How can a small protein grip a surface where exposed hydrophobic side chains lie among carboxylates and backbone groups that water already satisfies? That is the problem posed by this site on an SMI1/KNR4 family protein from Streptosporangiaceae.

Target: MAHEDLVAHYQRLLDVAQFLETGLSWTAVQPLVEPMGIEDVAASVAGPGFGIEESEVEGDGVFIDESGPSIMLLDLEGGLFSHYEPSRLERLSAGARVWHLEWNVNGNGALAYAADGRLRLVMPDLRPADVYGPDPHALDHLLRRLPEPSARLSHARAMSLVEVDSGAYLDLDWLDSPQCRVVFPGEE

Starting minibinder, 63 residues: SRKYDERNYRFAKARLAKAKRDKAEVTDHGPFRSPEERERTREFKEGDIAGERERLIRVARAL

The predicted pose of the binder on its target:
């Protein structure tokens, strides 16, 4: 699939599932050392005693699935991950590459990348020119593909870059189907 | 579709409610926060409420 076809895919997704356009927390975890399944990732984010149950995809859940070579999380409640307080992202990245894409209704957002147990790069406000971190060139292979390297990424283009690098993906069929919801200890 | 219009409306209602709860919780910050930091945080949360309210109005019109 050509990269611009993928941008168009995500633009169509956001045009229909507008609740993602106004708020996203999408994380992809690609294992590098040991295989990781849904349970491994859920244990890392929720702690021991977590549960997994099937649920319709609604606005009060953290949903988790295998997606390409990655495990992905879609946090529709919000607050699970943050580039401002990245300990969960860093913990997940101890044996994996981790991409985290977030934004709110006002367009405040970021793309974050973690590897080797550390947050490596943050692209604040989806502006490639403002990238910072201890490894600010970690995503240059993606960024050199951009038609305008200094311009703020559209939401659809940011999602396309996560798919290109992580292999994780979202579509309407996924959103329309029951998915695994992470049950945090104390929720049961 | 009509299915998604209703779904988008449910999410917008839930998010507005959450934004209001998040702002209400700012007043529970401990004594280590400066008044300026607390006020900036409160202003951000008010911006979130305004954004979610505008979105709720827009998605309600699609119904």
């Amino acid at each position: 699939m050509a990269h611009e076809d993928l941008v168009a895919h995500y633009q169509r997704l956001l045009d229909v599932a507008q609740f993602l356009e106004t708020g996203l927390s999408w994380t992809a975890v690609q294992p590098l050392v040991e295989p990781m399944g849904i349970e491994d990732v859920a244990a890392s984010v929720a702690g021991p005693g977590f549960g997994i149950e099937e649920s319709e995809v609604e606005g009060d859940g953290v949903f988790i699935d295998e997606s390409g070579p990655s495990i992905m999380l879609l946090d529709l409640e919000g607050g699970l991950f943050s580039h401002y307080e990245p300990s969960r992202l860093e913990r997940l990245s101890a044996g994996a590459r981790v991409w985290h894409l977030e934004w709110n209704v006002n367009g405040n957002g970021a793309l974050a990348y973690a590897a080797d147990g550390r947050l490596r790069l943050v692209m604040p406000d989806l502006r490639p020119a403002d990238v910072y971190g201890p490894d600010p060139h970690a995503l240059d292979h993606l960024l050199r593909r951009l038609p305008e390297p200094s311009a703020r990424l559209s939401h659809a283009r940011a999602m396309s870059l996560v798919e290109v690098d992580s292999g994780a993906y979202l579509d309407l069929d996924w959103l329309d189907s029951p998915q695994c919801r992470v049950v945090f200890p104390g929720e049961e | 579709s009509r299915k998604y219009d209703e779904r988008n409306y449910r999410f917008a209602k839930a998010r507005l409610a959450k934004a209001k709860r998040d702002k209400a919780e700012v007043t529970d910050h401990g004594p280590f926060r400066s008044p300026e930091e607390r006020e900036r945080t409160r202003e951000f949360k008010e911006g979130d409420i305004a954004g979610e309210r505008e979105r709720l109005i827009r998605v309600a019109r699609a119904l």

The structures here are computed rather than measured, so every effect on binding is a prediction. Each step modifies the current lead, the best design so far, and its substitutions carry forward only where stated. In every contact, the binder residue is named first and its partners belong to the target.

Q: On the binder's first helix, Arg7 touches Phe19, hydrogen-bonds to the Val57 and Leu175 backbones and pairs with Asp176, while Arg10 pairs with Glu58. Does R7M with R10N improve binding?

A: No, a regression is predicted. Met7 keeps only the Phe19 contact, and Asn10 finds no lasting partner. Losing both salt bridges is the likely cost.

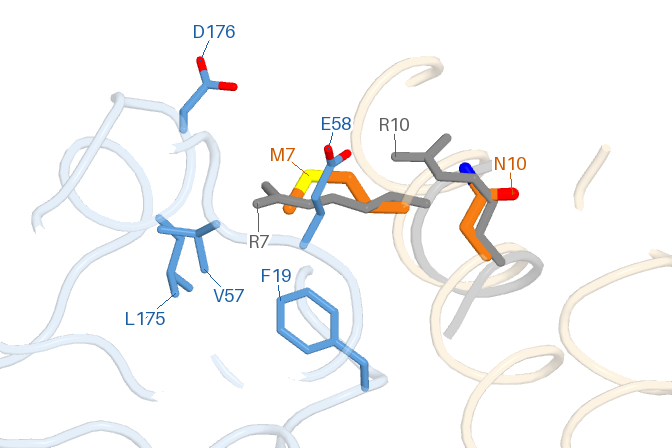
R7M and R10N, old side chains gray and new ones orange, with target Phe19, Glu58 and Asp176 in blue. Dashes in these pictures mark polar contacts in a single prediction; the text goes by what most predictions agree on, which may be fewer bonds.

Q: Binder Lys18 rests against Glu77. Would K18W leave binding unaffected?

A: No, predicted binding drops sharply, and no reliable bound arrangement emerges. A bulky, neutral indole may suit this acidic neighbor less than a flexible cation does.

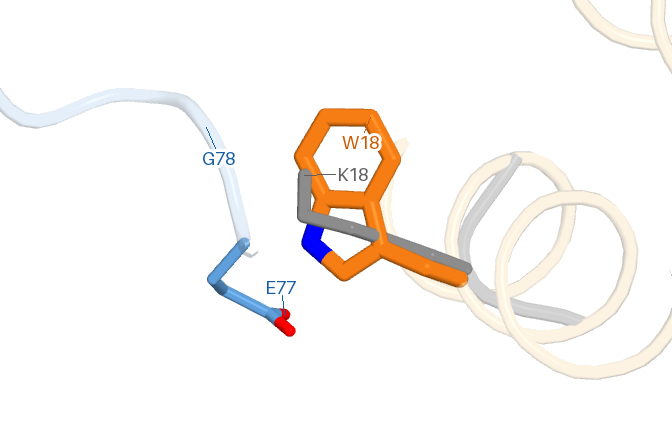
K18W overlaid on the earlier pose, near target Glu77 and Gly78.

Q: Binder Arg10 pairs with Glu58, and Arg15 hydrogen-bonds to Thr22 and the Phe19 and Gly23 backbones. On the second helix, Asp48 grazes the Asn104–Asn106 loop and Glu52 touches Val105. How does combining R10P, R15E, D48Q and E52D affect binding?

A: The variant probably falls far below the current lead, and its placement is uncertain. Proline within a helix and a reversed charge are both plausible causes.

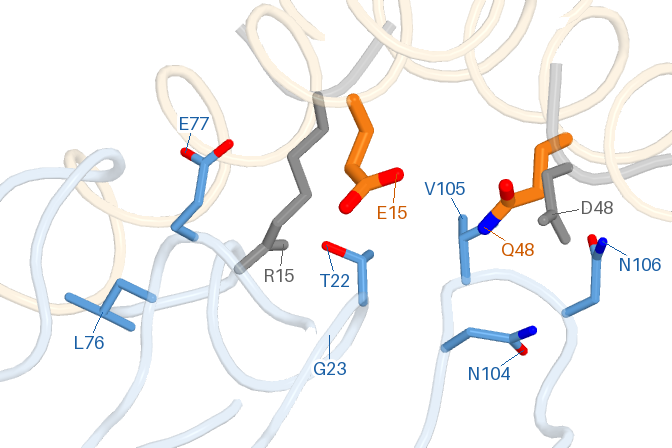
R15E and D48Q overlaid on the earlier pose, near target Thr22, Gly23 and Asn104.

Q: Is binding preserved, improved or reduced when R15T and E52K replace the binder's partners for target Thr22 and Val105?

A: Greatly reduced, in the prediction, with no dependable complex. Threonine is probably too short for arginine's hydrogen bonds, though the accompanying charge reversal may contribute.

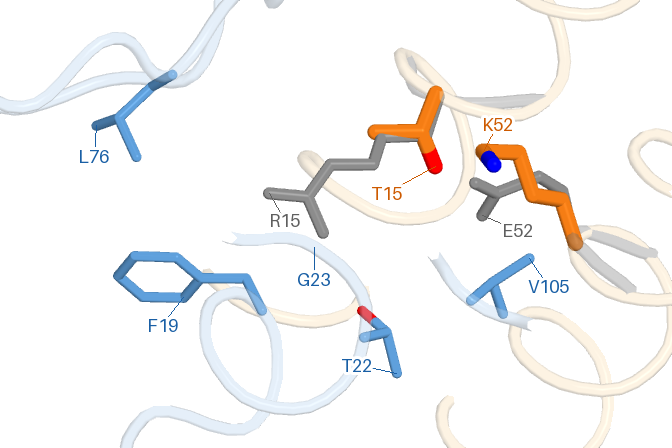
R15T and E52K overlaid on the earlier pose, near target Thr22 and Val105.

Q: Binder Tyr4 lies against Val16, Ala17, Phe19 and Leu172 and hydrogen-bonds to Asp176. If the current lead acquires Y4R, which way would binding move?

A: Steeply downward, most likely, with no settled placement. Despite the nearby acid, this largely nonpolar patch seems a poor home for arginine.

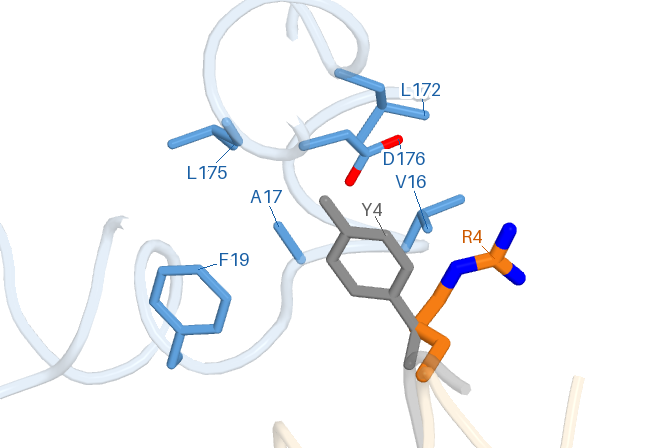
Y4R overlaid on the earlier pose, near target Val16, Leu172 and Asp176.

Q: Binder Tyr4 occupies that same patch, whereas Asp28 has no regular target partner. Does Y4H with D28A improve binding?

A: Yes, an improvement is predicted, and both substitutions carry forward. His4 keeps Val16, Leu172 and the Asp176 hydrogen bond, giving up Ala17 and Phe19. The contacts do not explain the gain. The smaller ring may fit better, or alanine may stabilize the helix.

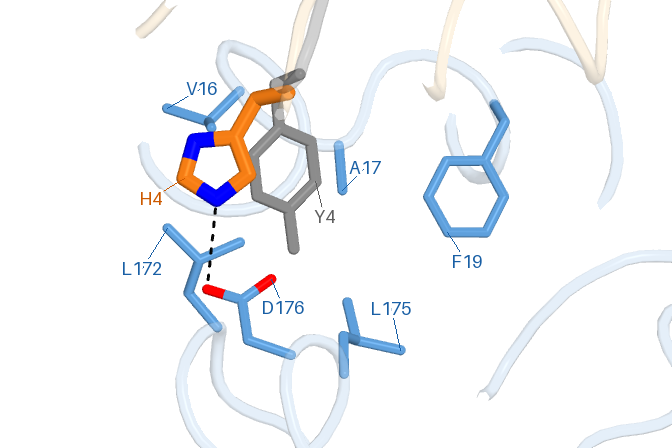
Y4H with target Val16, Leu172 and Asp176.

Q: Binder Phe11 nestles among Phe19, Glu58, Gly59 and Leu76. Arg10 pairs with Glu58, Glu52 meets Val105, and Val59 grazes Gln18. Would R10Q, F11Y, E52D and V59S leave binding unchanged?

A: No, computed binding falls steeply, without a trustworthy pose. Removing a salt bridge or burying a hydroxyl could be responsible, but the four effects cannot be separated.

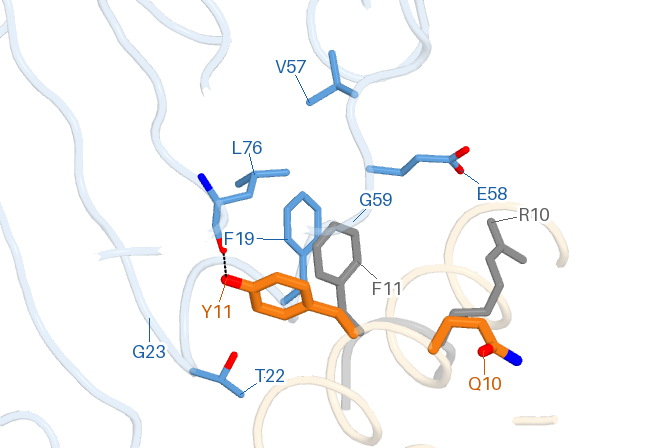
F11Y and R10Q with target Phe19, Glu58 and Leu76.

Q: Binder His4 contacts Val16, Leu172 and Asp176, and Phe11 sits against Phe19 and Leu76. How does H4Y with F11G compare with the current lead?

A: It probably performs far worse, and no clear binding mode appears. Tyr4 is tolerated in the starting design, so suspicion falls on glycine, which removes the aromatic packing and tends to loosen helices.

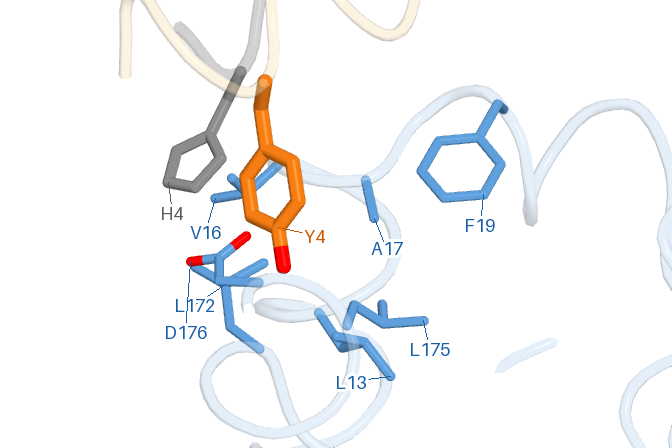
H4Y overlaid on the earlier pose, near target Val16, Phe19 and Asp176.

Q: With those same two rings at stake, is binding preserved, improved or reduced following H4N and F11I?

A: Predicted binding is greatly reduced. Asn4 holds only the Val16 backbone, Ile11 misses Leu76, and nearby binder Asn8 loses two backbone hydrogen bonds. Smaller side chains may let the helix shift, and new contacts farther along, including an Arg21 salt bridge to Glu77, do not compensate.

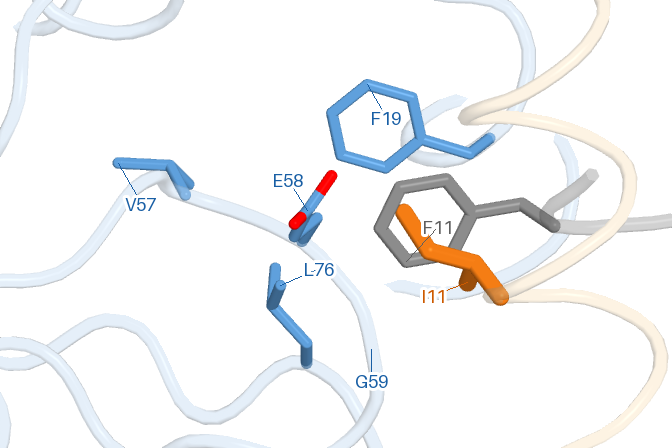
F11I with target Phe19, Glu58, Gly59 and Leu76.

Q: Binder Asn8 hydrogen-bonds to the backbones of Val16, Gln18 and Phe19. Where would N8Y send binding?

A: Far downward, most likely, leaving the complex ill-defined. A large phenol presumably cannot reproduce the small amide's close-range bonds.

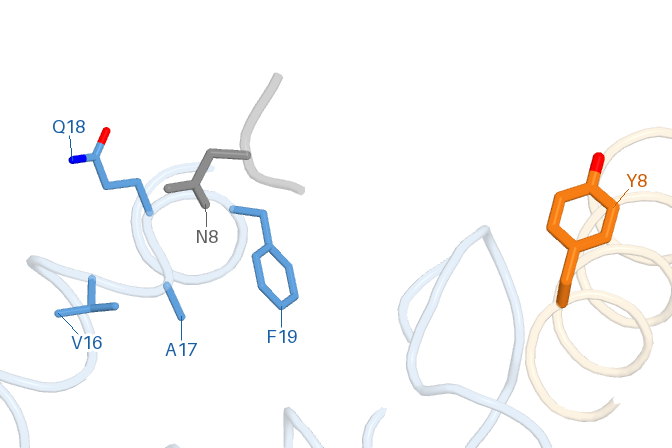
N8Y overlaid on the earlier pose, near target Val16, Gln18 and Phe19.

Q: Binder Arg7 engages Phe19, Glu58, Leu175 and Asp176. Asp48 skims the Asn104 loop, Glu52 touches Val105, and Arg55 touches Thr22. Do R7M, D48S, E52Y and R55S together improve binding?

A: No, a large regression is predicted. Met7 retains only Phe19, Tyr52 stays on Val105, both serines scarcely reach the target, and Gly47 loses its backbone hydrogen bond to Asn106. Losses on both helices probably add up.

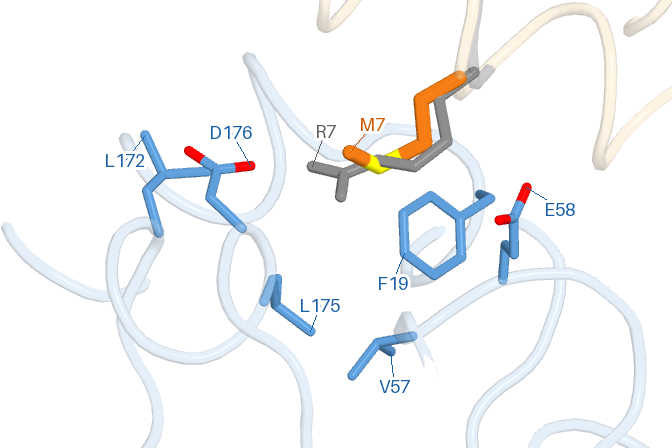
R7M with target Phe19, Glu58, Leu175 and Asp176.

Q: Since binder Asp48 only brushes Asn104, Val105 and Asn106, would D48L leave binding unaffected?

A: No, predicted binding rises, and D48L joins the current lead. Leu48 settles against Asn104. Leucine favors helices and probably adds packing without the cost of stripping water from a carboxylate.

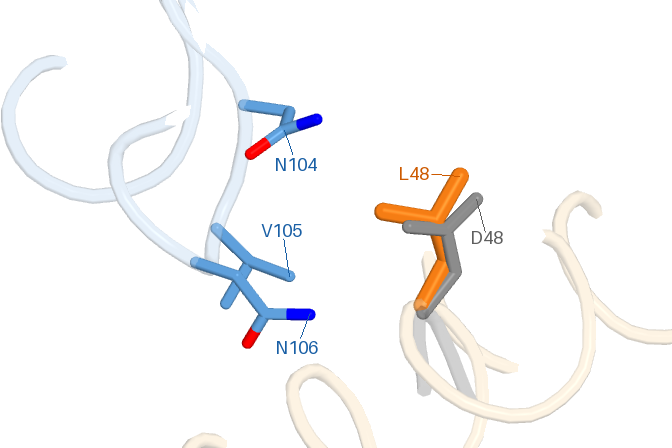
D48L with target Asn104, Val105 and Asn106.

Q: Binder Lys18 now lightly touches Glu77, and Gly51 just reaches Val105 and Asn106. How does K18F with G51Q fare?

A: It probably trails the current lead by far, with no credible placement. An aromatic ring may again be unwelcome beside target Glu77, or glutamine may crowd the loop.

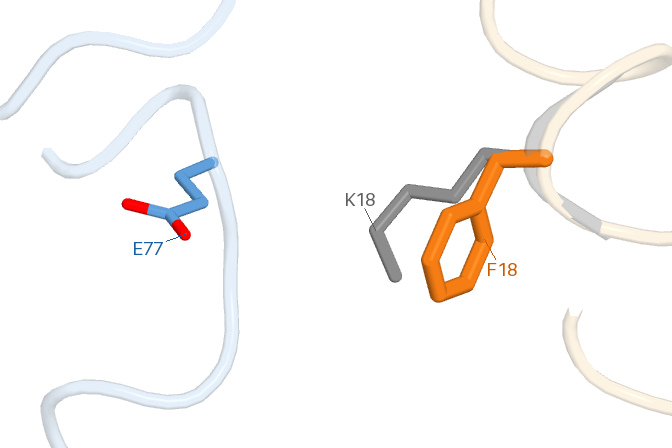
K18F overlaid on the earlier pose, near target Glu77.

Q: Binder Asn8 bonds to the target backbone, Phe11 and Arg15 both contact Phe19, and Val59 skims Gln18. Is binding preserved, improved or reduced following N8T, F11L, R15L and V59Y?

A: Modelled binding is heavily reduced, and the pose is unresolved. Disturbing three well-connected positions on one helix face is the likeliest explanation.

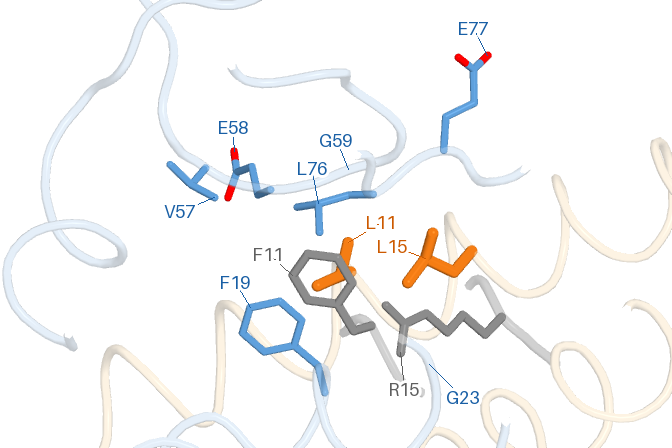
F11L and R15L with target Phe19, Gly23 and Leu76.

Q: Binder Arg10 forms a salt bridge with Glu58. Which way would binding move under R10E?

A: Sharply downward, most likely, with no convincing complex. Turning an attractive pair into neighboring carboxylates should create repulsion.

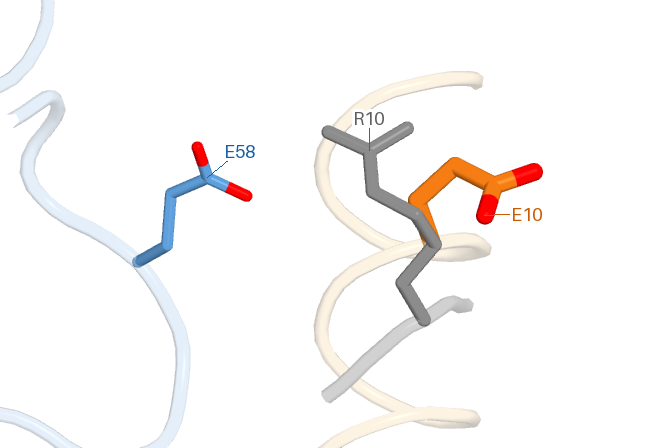
R10E with target Glu58.

Q: Binder Asn8 holds the Val16, Gln18 and Phe19 backbones through its amide. Is N8Q an improvement?

A: No, the prediction is a large regression without a reliable pose. Glutamine offers the same amide one methylene farther out, which suggests that reach matters as much as chemistry here.

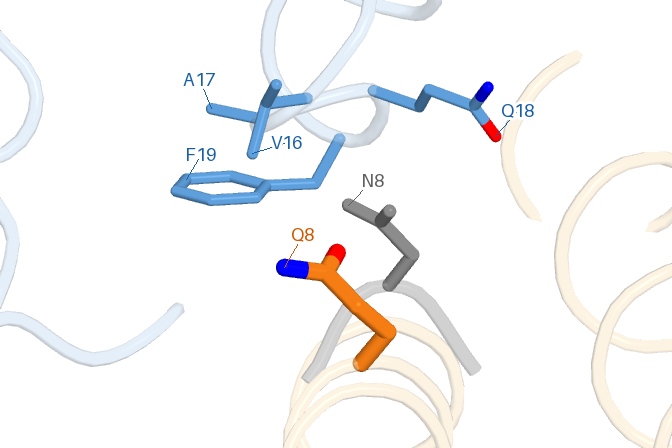
N8Q with target Val16, Gln18 and Phe19.

Q: Binder Arg15 leans on Phe19 and hydrogen-bonds to its backbone and to Thr22. Would R15E alone leave binding as it is?

A: No, expected binding drops a long way. Glu15 loses those bonds and sits near Asp60, which probably repels it. A new Lys18 salt bridge to Asp60 does not make up the difference.

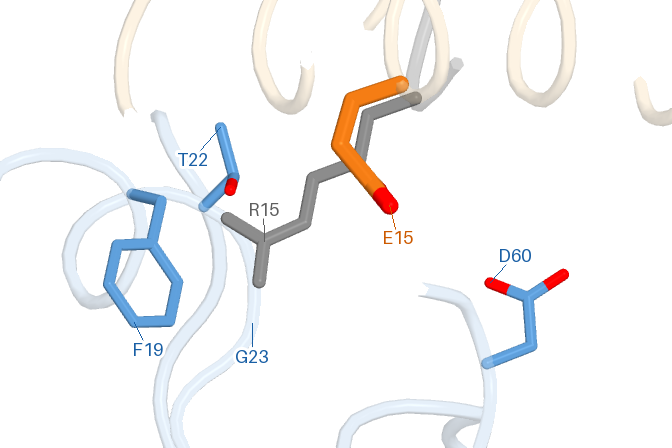
R15E with target Phe19, Thr22 and Asp60.

Q: Binder Thr27 lacks a consistent target partner, Phe44 grazes Asn104 and Asn108, Glu52 touches Val105, and Arg55 touches Thr22. How does combining T27L, F44Y, E52H and R55F affect binding?

A: The variant probably outperforms the current lead, and all four substitutions are kept. Tyr44 hydrogen-bonds to Asn104, His52 spans Thr22 and Val105, and Phe55 covers Gln18, Phe19 and Thr22, while Leu27 remains unengaged. Arg15 trades its packing against Phe19 for bonds to the Gly23 and Leu76 backbones. Broader coverage by the second helix plausibly explains the gain, though no single substitution can take the credit.

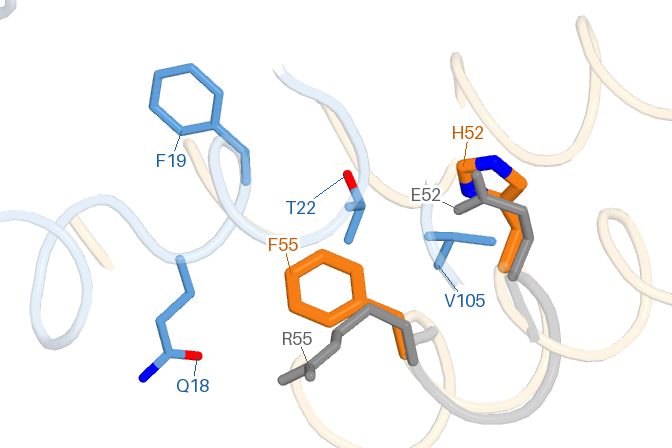
R55F and E52H with target Gln18, Phe19, Thr22 and Val105.

The best design overall: SRKHDERNYRFAKARLAKAKRDKAEVLAHGPFRSPEERERTREYKEGLIAGHREFLIRVARAL

It carries Y4H, T27L, D28A, F44Y, D48L, E52H and R55F, has a confidently modelled interface, and ranks far above the start in predicted binding.

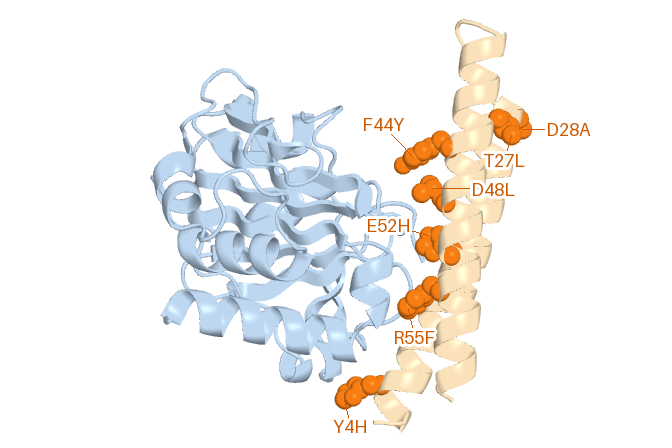
The final complex, target pale blue and binder pale orange, with side chains that differ from the start as orange spheres.

The predictions favor a first helix that combines close fit with positive charge. Binder His4 supplies a hydrogen-bonding ring beside Val16, Leu172 and Asp176, Asn8 fits a short amide to the target backbone, and Phe11 sets a nonpolar ring against Phe19 and Leu76. Arg7 and Arg10 pair with Asp176 and Glu58, Arg15 donates hydrogen bonds around Thr22, and Lys18 lies beside Glu77.

On the second helix, they favor leucine over aspartate at binder position 48, next to Gly47 and its backbone bond to Asn106. The rings of Tyr44, His52 and Phe55 extend the interface, although they are supported only as part of a combined step. The changes to avoid in the binder are acids at positions 10 and 15, arginine at 4, longer side chains at 8 and tryptophan at 18. Replacing Arg7 or Phe11 also looks unfavorable, though neither is tested alone.